# Learning What a TfoX/Sxy Family Protein Wants from a Nanobody

Target, a TfoX/Sxy family protein from Hyphomicrobiales (possibly one domain of it): MAGGTFDPDVLIDLFQPFARVTTRRMFSGFAVYREGIVVALALRDTIYLRCDGETASAFEAEGLLPFTYRTQTGERSLGSYRRMPDICFDDEDALVVWARRAWEAALRTPTKTRKRRTKPA

Starting binder, a nanobody (VHH) numbered sequentially along the chain: QVQLVESGGGLVQTGDSLRLSCAASGRTFSDYDMGWFRQAPGKERELVAAISWDGGSTYYADFAKGRFTISRDNAKNMLYLRMSSLKPEDTAVYYCAAGFLFDEGGPIDDEAYWGQGTQVTVSS

Backbone model:
Amino acid sequence: MAGGTFDPDVLIDLFQPFARVTTRRMFSGFAVYREGIVVALALRDTIYLRCDGETASAFEAEGLLPFTYRTQTGERSLGSYRRMPDICFDDEDALVVWARRAWEAALRTPTKTRKRRTKPA
Amino acid sequence: QVQLVESGGGLVQTGDSLRLSCAASGRTFSDYDMGWFRQAPGKERELVAAISWDGGSTYYADFAKGRFTISRDNAKNMLYLRMSSLKPEDTAVYYCAAGFLFDEGGPIDDEAYWGQGTQVTVSS
Repeated sequence: MAGGTFDPDVLIDLFQPFARVTTRRMFSGFAVYREGIVVALALRDTIYLRCDGETASAFEAEGLLPFTYRTQTGERSLGSYRRMPDICFDDEDALVVWARRAWEAALRTPTKTRKRRTKPA
Repeated sequence: QVQLVESGGGLVQTGDSLRLSCAASGRTFSDYDMGWFRQAPGKERELVAAISWDGGSTYYADFAKGRFTISRDNAKNMLYLRMSSLKPEDTAVYYCAAGFLFDEGGPIDDEAYWGQGTQVTVSS
């Protein structure tokens, strides 16, 4: 998968040992959803898993960096999403462990998706 | 912090063209993906079109394809939506939004910025 954009069917197959997932298109890739809640982002050639304060140390122990972007005042790290370990592409047991952490983090931090849909003008 | 102000809405006739503008405050405009959304009374807000931070990628809802064009001018901190062949079902409040993580349902991060909207009314 290096050097390319992920195919939605590839993402569904990858996460299948963890759960049935769906995708929504983003500019640089796809957001990966379980039961209407974002659990991962597939941006260009990198997958980022949902992360919170309870799971951050596991990612940090593996050197898995947060997703970052620039703002007017500098670079911003989005600590809610961190790189998925490369072993997850080749090891279903690893995929399940890390995706479950992402799911549990997502459940502890209620979804933001309904905020967009329920806010009329 | 970003403020977004839409303009260019109004009352037009079926078949007319209209150009919406969104002025962004600040020089971080080019760091954000941008989108136009619309909401008609009693309906959910829906994506109309979106454009990546560098202008290299665009997305259009099916109803907008072939009729609407999104563009951005990063030097002027402006986002535009050119609408042609307008129909009564295009009547809605149109909002611009800025964020980093957009999917086809809109921004998915907590720090998305929204304008207050501009009304477009298309009469028969």

Every structure and every effect described here is computed, and none has been confirmed by experiment.

## Tryptophan in place of Ile51

The first change puts tryptophan in place of Ile51, in CDR2 of the binder. Following this change, binding to the target is predicted to be reduced, so the parent sequence stays as it is. In the parent, Ile51 makes only slight contact with the target's Phe27. For the mutant, the model gives no pose that can be trusted, so there are no new contacts to read. A likely reason is size: tryptophan is much bulkier than isoleucine, and this spot may have little room to spare.

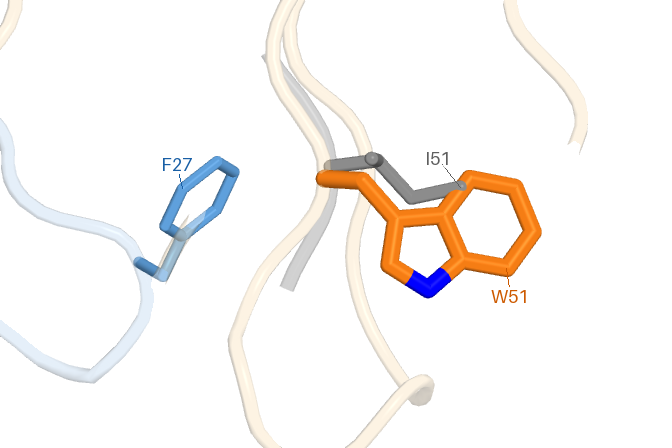
Tryptophan in place of the binder's Ile51, near the target's Phe27, with the old side chain in gray, the new one in orange and the target residue in blue. Here and below, any dashes link polar atoms that lie close in one sampled model; only those that persist from model to model count as bonds in the text.

## Phenylalanine in place of Ile51

The same position now receives phenylalanine, a smaller aromatic than tryptophan. The binder bearing this change is predicted to fall far short of the parent sequence, and Ile51 is kept. Again the interface cannot be placed reliably, so the loss of the light touch on the target's Phe27 is all we can describe. Both aromatics tried here lose, which suggests that the site does not welcome a large, flat ring. Size alone does not rank them, though, since the smaller ring has the larger predicted loss.

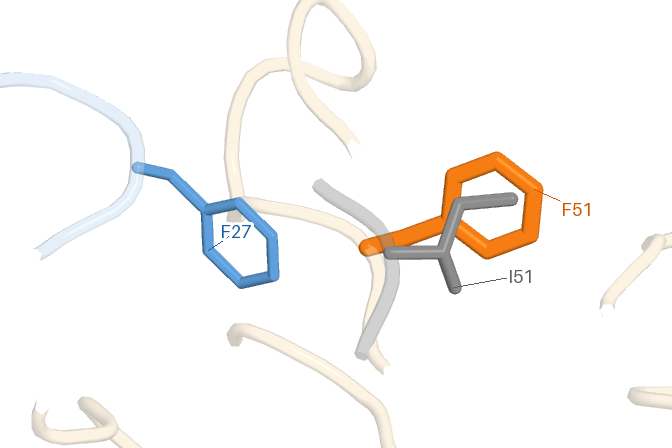
Phenylalanine in place of the binder's Ile51, near the target's Phe27.

## Asparagine in place of Arg27 and tryptophan in place of Glu104

This mutant carries two changes: asparagine in place of Arg27 in CDR1, and tryptophan in place of Glu104 in CDR3. Predicted affinity for the target drops after this pair, and neither change is kept. Arg27 has no lasting contact with the target. Glu104 lies against the target's Arg24 and shares a backbone-to-backbone hydrogen bond with Arg25. The mutant's own contacts are too uncertain to interpret. Losing an acid beside two arginines may well hurt, but with both changes made together, the blame cannot be assigned.

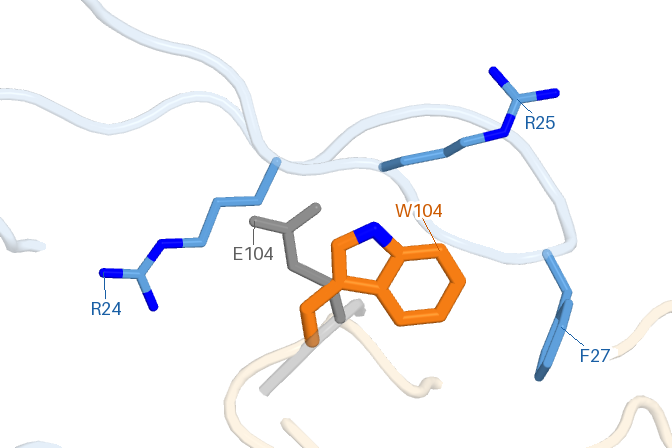
Tryptophan in place of the binder's Glu104, near the target's Arg24, Arg25 and Phe27.

## Alanine in place of Gly106

Here alanine replaces Gly106 in CDR3, adding a single methyl group. Against the parent sequence, the mutant is predicted to lose on affinity, and the glycine stays. Gly106 has no steady contact with the target, and the mutant yields no dependable pose, so the contacts do not explain the result. One possibility is that the loop relies on glycine's unusual flexibility, which any side chain would restrict.

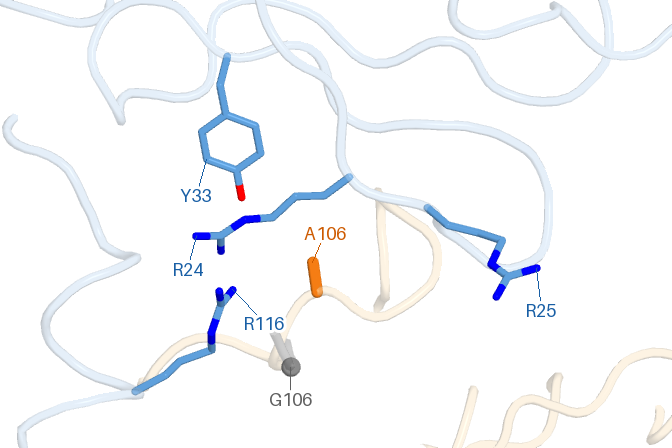
Alanine in place of the binder's Gly106, near the target's Arg24, Arg25, Tyr33 and Arg116.

## Serine in place of Asp103 and arginine in place of Glu104

Two neighboring acids in CDR3 change together: serine replaces Asp103 and arginine replaces Glu104. Following this pair of changes, binding is predicted to be reduced, and both acids remain in the parent. Asp103 touches the target's Arg24 and Met26 and hydrogen-bonds to Tyr33, while Glu104 sits against Arg24 and pairs through its backbone with Arg25. None of this can be followed into the mutant, whose pose is unreliable. The natural inference is electrostatic: the target is rich in arginine here, and the mutant swaps two negative charges for one positive charge.

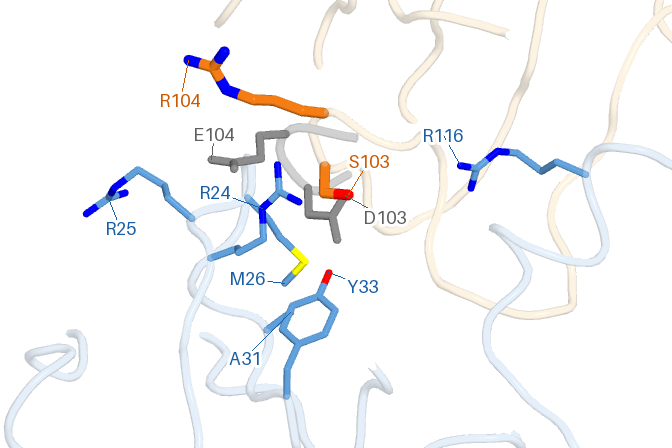
Serine in place of the binder's Asp103 and arginine in place of Glu104, near the target's Arg24, Arg25, Met26, Ala31, Tyr33 and Arg116.

## Glycine in place of Ser30 and asparagine in place of Ala112

The next mutant has glycine in place of Ser30 in CDR1 and asparagine in place of Ala112 in CDR3. It is predicted to outperform the parent sequence, so both changes are carried forward. Neither original residue has a steady contact with the target. Afterwards Gly30 lightly grazes the target's Gln72, and Asn112 still makes no lasting contact.

The clearer differences lie elsewhere. The binder's Asp31 gains a hydrogen bond to the backbone of Thr73, and its Trp53 now rests on Arg70 and hydrogen-bonds to that residue's backbone. Phe102 gives up its contact with Phe27. The new polar contacts may account for the gain, but which change brings them about is unknown.

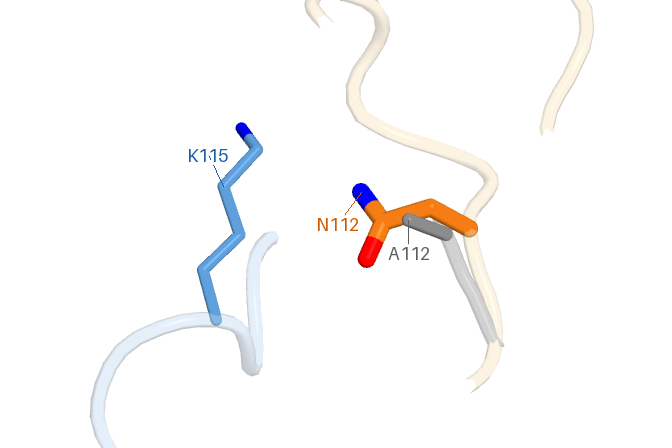
Asparagine in place of the binder's Ala112, near the target's Lys115.

## Aspartate in place of Ser52 and tyrosine in place of Phe100

On this updated parent, aspartate replaces Ser52 in CDR2 and tyrosine replaces Phe100 in CDR3. Predicted affinity is about the same after the two changes, and the parent sequence is left alone. Asp52 makes fuller contact with the target's Phe27 than Ser52 does. Tyr100 keeps the contact with Arg76 but trades Tyr69 for Leu78. Meanwhile, the binder's Trp53 loses both its contact with Arg70 and its hydrogen bond to that residue's backbone. Gains and losses may roughly cancel, though the pair could also hide opposite effects.

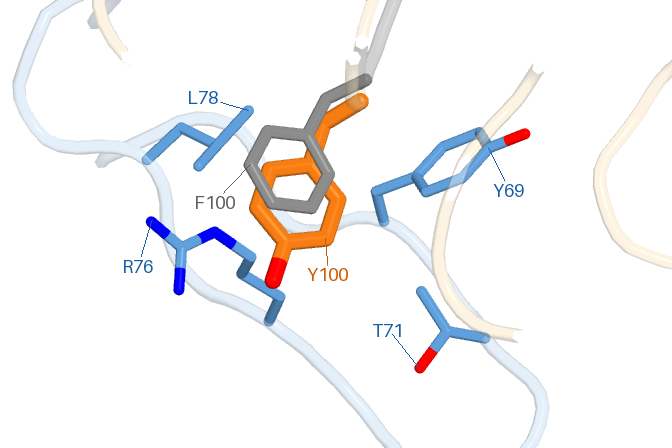
Tyrosine in place of the binder's Phe100, near the target's Tyr69, Thr71, Arg76 and Leu78.

## Arginine in place of Phe100

Now Phe100 changes alone, to arginine. Against the parent sequence, this mutant is predicted to win on affinity, and Arg100 joins the parent. The contacts do not explain why. Phe100 lies against the target's Tyr69 and Arg76, whereas Arg100 only skims Tyr69 and Leu78. On paper that is a thinner set of contacts, and a positive charge near a basic surface is not an obvious advantage. The result is a useful warning that a contact list does not capture everything behind a prediction.

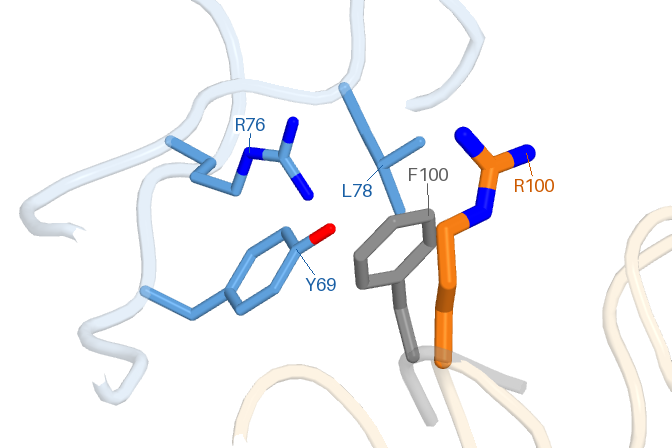
Arginine in place of the binder's Phe100, near the target's Tyr69, Arg76 and Leu78.

## Glutamate in place of Pro107

This change puts glutamate in place of Pro107 in CDR3. Following it, binding is predicted to be greatly reduced, so the proline stays. In the current parent, Pro107 has no steady contact with the target, and the mutant's interface cannot be modelled with confidence. An added negative charge might seem attractive beside so basic a target, yet it does not rescue this mutant. Proline is rigid, and the loop may depend on that stiffness to hold its shape.

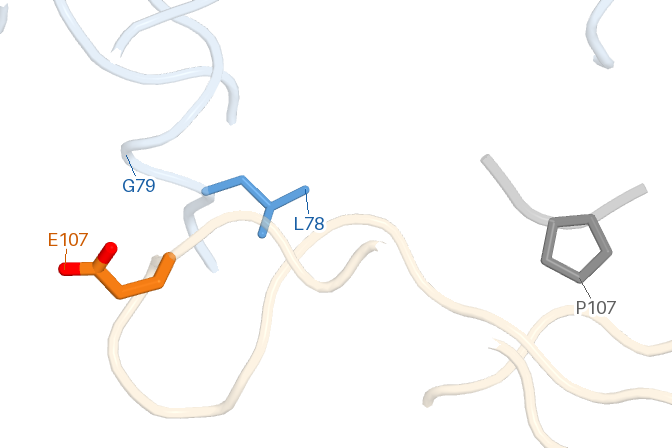
Glutamate in place of the binder's Pro107, near the target's Leu78 and Gly79.

## Lysine in place of Arg100 and histidine in place of Leu101

Two adjacent CDR3 residues change: lysine replaces Arg100 and histidine replaces Leu101. The binder bearing both is predicted to underperform the parent sequence, which keeps Arg100 and Leu101. Lys100 ends up near the target's Arg76, where like charges face each other. Leu101 sits among Met26, Phe67, Leu78 and Tyr81; His101 holds on to only Met26 and Leu78. The whole pose also shifts, and Trp53 loses its hydrogen bond to the backbone of Arg70. Histidine is more polar than leucine and probably suits this greasy site less well, but the lysine may contribute too.

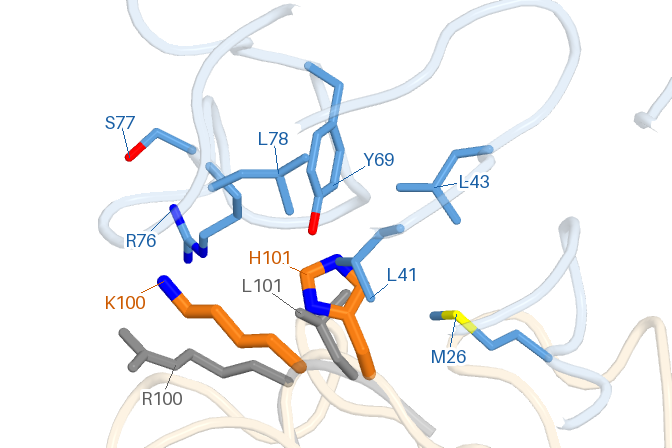
Lysine in place of the binder's Arg100 and histidine in place of Leu101, near the target's Met26, Leu41, Leu43, Tyr69, Arg76, Ser77 and Leu78.

## Glycine in place of Leu101 and glutamate in place of Asp109

Here glycine replaces Leu101, and glutamate replaces Asp109 farther along CDR3. Predicted affinity for the target falls after this pair, and neither change is kept. Glu109 looks productive: it lies on the target's Leu78 and hydrogen-bonds to Ser80 and to the backbones of Gly79 and Ser80. The binder's Ile108 also gains contact with Leu41 and Tyr81.

Against that, Gly101 retains only a faint touch on Leu78, Asp31 loses its contact with Thr71, and Trp53 loses its hydrogen bond to the backbone of Arg70 and its contact with Gln72. The new polar contacts apparently do not make up for these losses, among them a large nonpolar side chain.

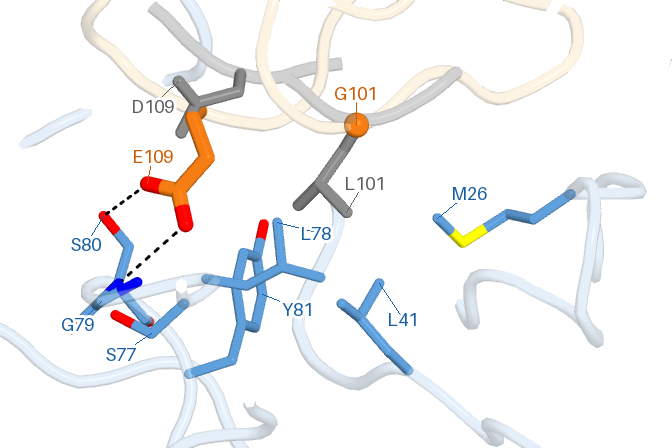
Glycine in place of the binder's Leu101 and glutamate in place of Asp109, near the target's Met26, Leu41, Ser77, Leu78, Gly79, Ser80 and Tyr81.

## Tryptophan in place of Asp103

Asp103 changes by itself this time, to tryptophan. Against the parent sequence, the mutant is predicted to lose heavily on affinity, so the aspartate remains. Asp103 contacts the target's Arg24 and Tyr33 and hydrogen-bonds to Tyr33. Trp103 leaves both and settles on Met26 instead, while the binder's Tyr59 picks up contact with Phe27. The likely cost is the loss of a compact negative charge beside an arginine, which a large neutral ring cannot replace.

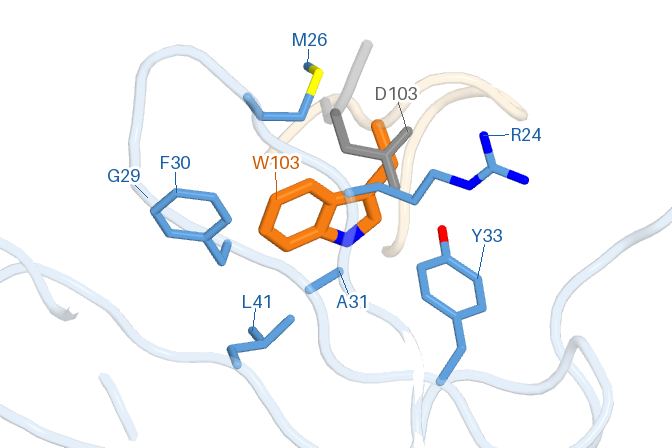
Tryptophan in place of the binder's Asp103, near the target's Arg24, Met26, Gly29, Phe30, Ala31, Tyr33 and Leu41.

## Threonine in place of Ser52 and asparagine in place of Asp54

Both changes fall in CDR2: threonine replaces Ser52 and asparagine replaces Asp54. Following them, binding is predicted to be enhanced, and both enter the parent sequence. Thr52 keeps Ser52's contact with the target's Phe27, and position 54 has no steady contact before or after. Elsewhere, the binder's Asp109 gains contact with Leu78 while Asp33 loses Phe27. Threonine's extra methyl group may suit the aromatic Phe27, but the two changes are not separated, so the credit stays shared.

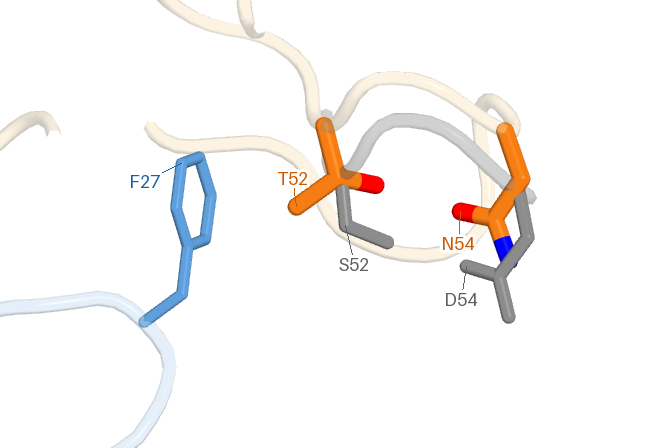
Threonine in place of the binder's Ser52 and asparagine in place of Asp54, near the target's Phe27.

## Asparagine in place of Asp31 and phenylalanine in place of Tyr59

This mutant has asparagine in place of Asp31 in CDR1 and phenylalanine in place of Tyr59 in CDR2. It is predicted to perform far worse than the parent sequence, which keeps both residues. Asp31 is busy: it hydrogen-bonds to the target's Thr71 and Thr73, including the backbone of Thr73, and forms a salt bridge with Arg76. Tyr59 rests on Arg25 and Phe27. No trustworthy pose emerges for the mutant. Asparagine is neutral and cannot form that salt bridge, a plausible cause of the loss, although the change at Tyr59 may share in it.

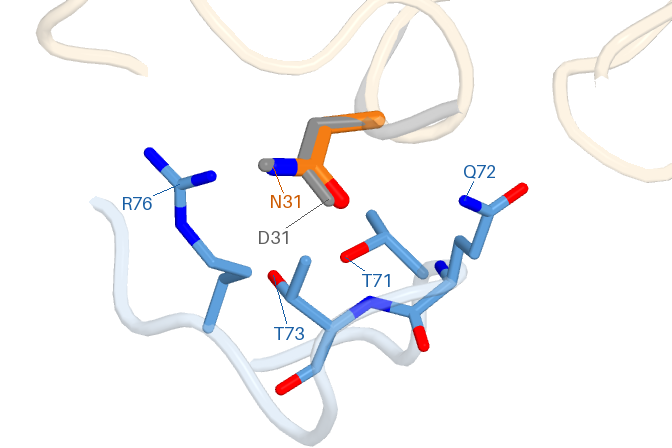
Asparagine in place of the binder's Asp31, near the target's Thr71, Gln72, Thr73 and Arg76.

## Tyrosine in place of Glu104 and asparagine in place of Asp109

Two CDR3 acids are replaced: Glu104 by tyrosine and Asp109 by asparagine. Predicted affinity for the target is much lower after these changes, and both acids stay. Glu104 loses its contact with the target's Arg25 and the backbone-to-backbone hydrogen bond there, and Tyr104 merely brushes Arg24. Asn109 has a weaker hold on Leu78 than Asp109 does.

Other contacts reshuffle: Asp33 gains Phe27 and Leu101 gains Leu41, while Ser57 loses Phe27 and Asp103 loses Ala31. Removing two negative charges from a binder that faces a basic target is a reasonable suspect, but the two positions cannot be told apart.

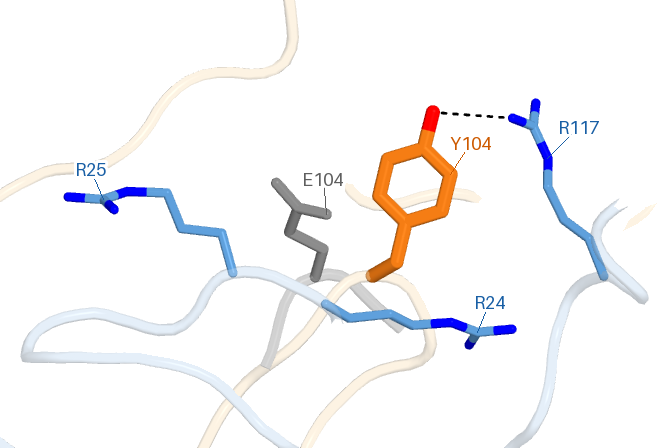
Tyrosine in place of the binder's Glu104, near the target's Arg24, Arg25 and Arg117.

## Threonine in place of Leu101

Finally, threonine replaces Leu101 with nothing else altered. Against the parent sequence, this mutant is predicted to lose on affinity, and the leucine stays. Leu101 touches the target's Met26, Phe67, Leu78 and Tyr81; Thr101 makes only light contact with Met26 and Leu78. Threonine is smaller and more polar, so it probably fills this nonpolar site less well. This time no second change clouds the reading.

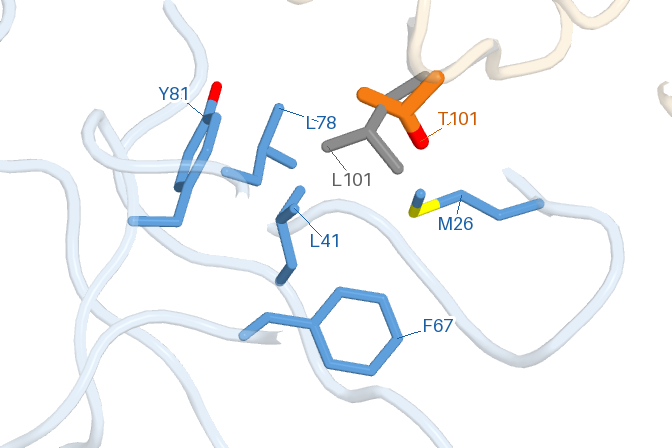
Threonine in place of the binder's Leu101, near the target's Met26, Leu41, Phe67, Leu78 and Tyr81.

## The best design

The best design is the parent sequence as it now stands, with Gly30, Thr52, Asn54, Arg100 and Asn112. It is predicted to bind far better than the starting binder, though its modelled interface carries only moderate confidence.

Final binder: QVQLVESGGGLVQTGDSLRLSCAASGRTFGDYDMGWFRQAPGKERELVAAITWNGGSTYYADFAKGRFTISRDNAKNMLYLRMSSLKPEDTAVYYCAAGRLFDEGGPIDDENYWGQGTQVTVSS

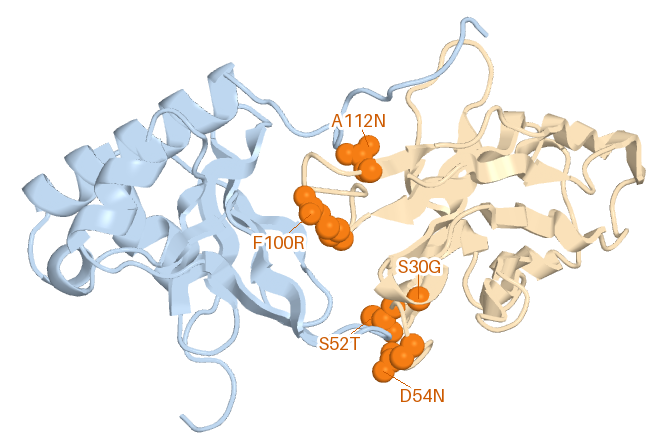
The whole final complex, with the target in pale blue, the binder in pale orange and the side chains that differ from the start shown as orange spheres.

## What this target wants from a binder

The predictions favor a large nonpolar side chain at position 101, where leucine meets the target's Met26, Phe67, Leu78 and Tyr81. Histidine, glycine and threonine all lose there, and threonine does so on its own.

They also favor acids facing the target's basic and polar residues. Asp103, beside Arg24 and Tyr33, is the best supported, since tryptophan alone costs a great deal. Asp31, near Thr71, Thr73 and Arg76, and Glu104, near Arg25, look important too, but they were only changed alongside other residues.

Around the target's Phe27, the final design uses small residues (Ala50, Thr52 and Ser57) together with Tyr59. Nearby Ile51 is best not enlarged to an aromatic. Trp53, which was never changed, reaches Arg70, Thr71 and Gln72 and seems worth preserving.

Arginine at position 100 is favored over phenylalanine for reasons the contacts do not reveal. Gly106 and Pro107 are best left alone, perhaps because they shape the loop. Above all, the predictions advise against giving up the acids that face the arginines, or the leucine in its greasy site, in exchange for new contacts elsewhere.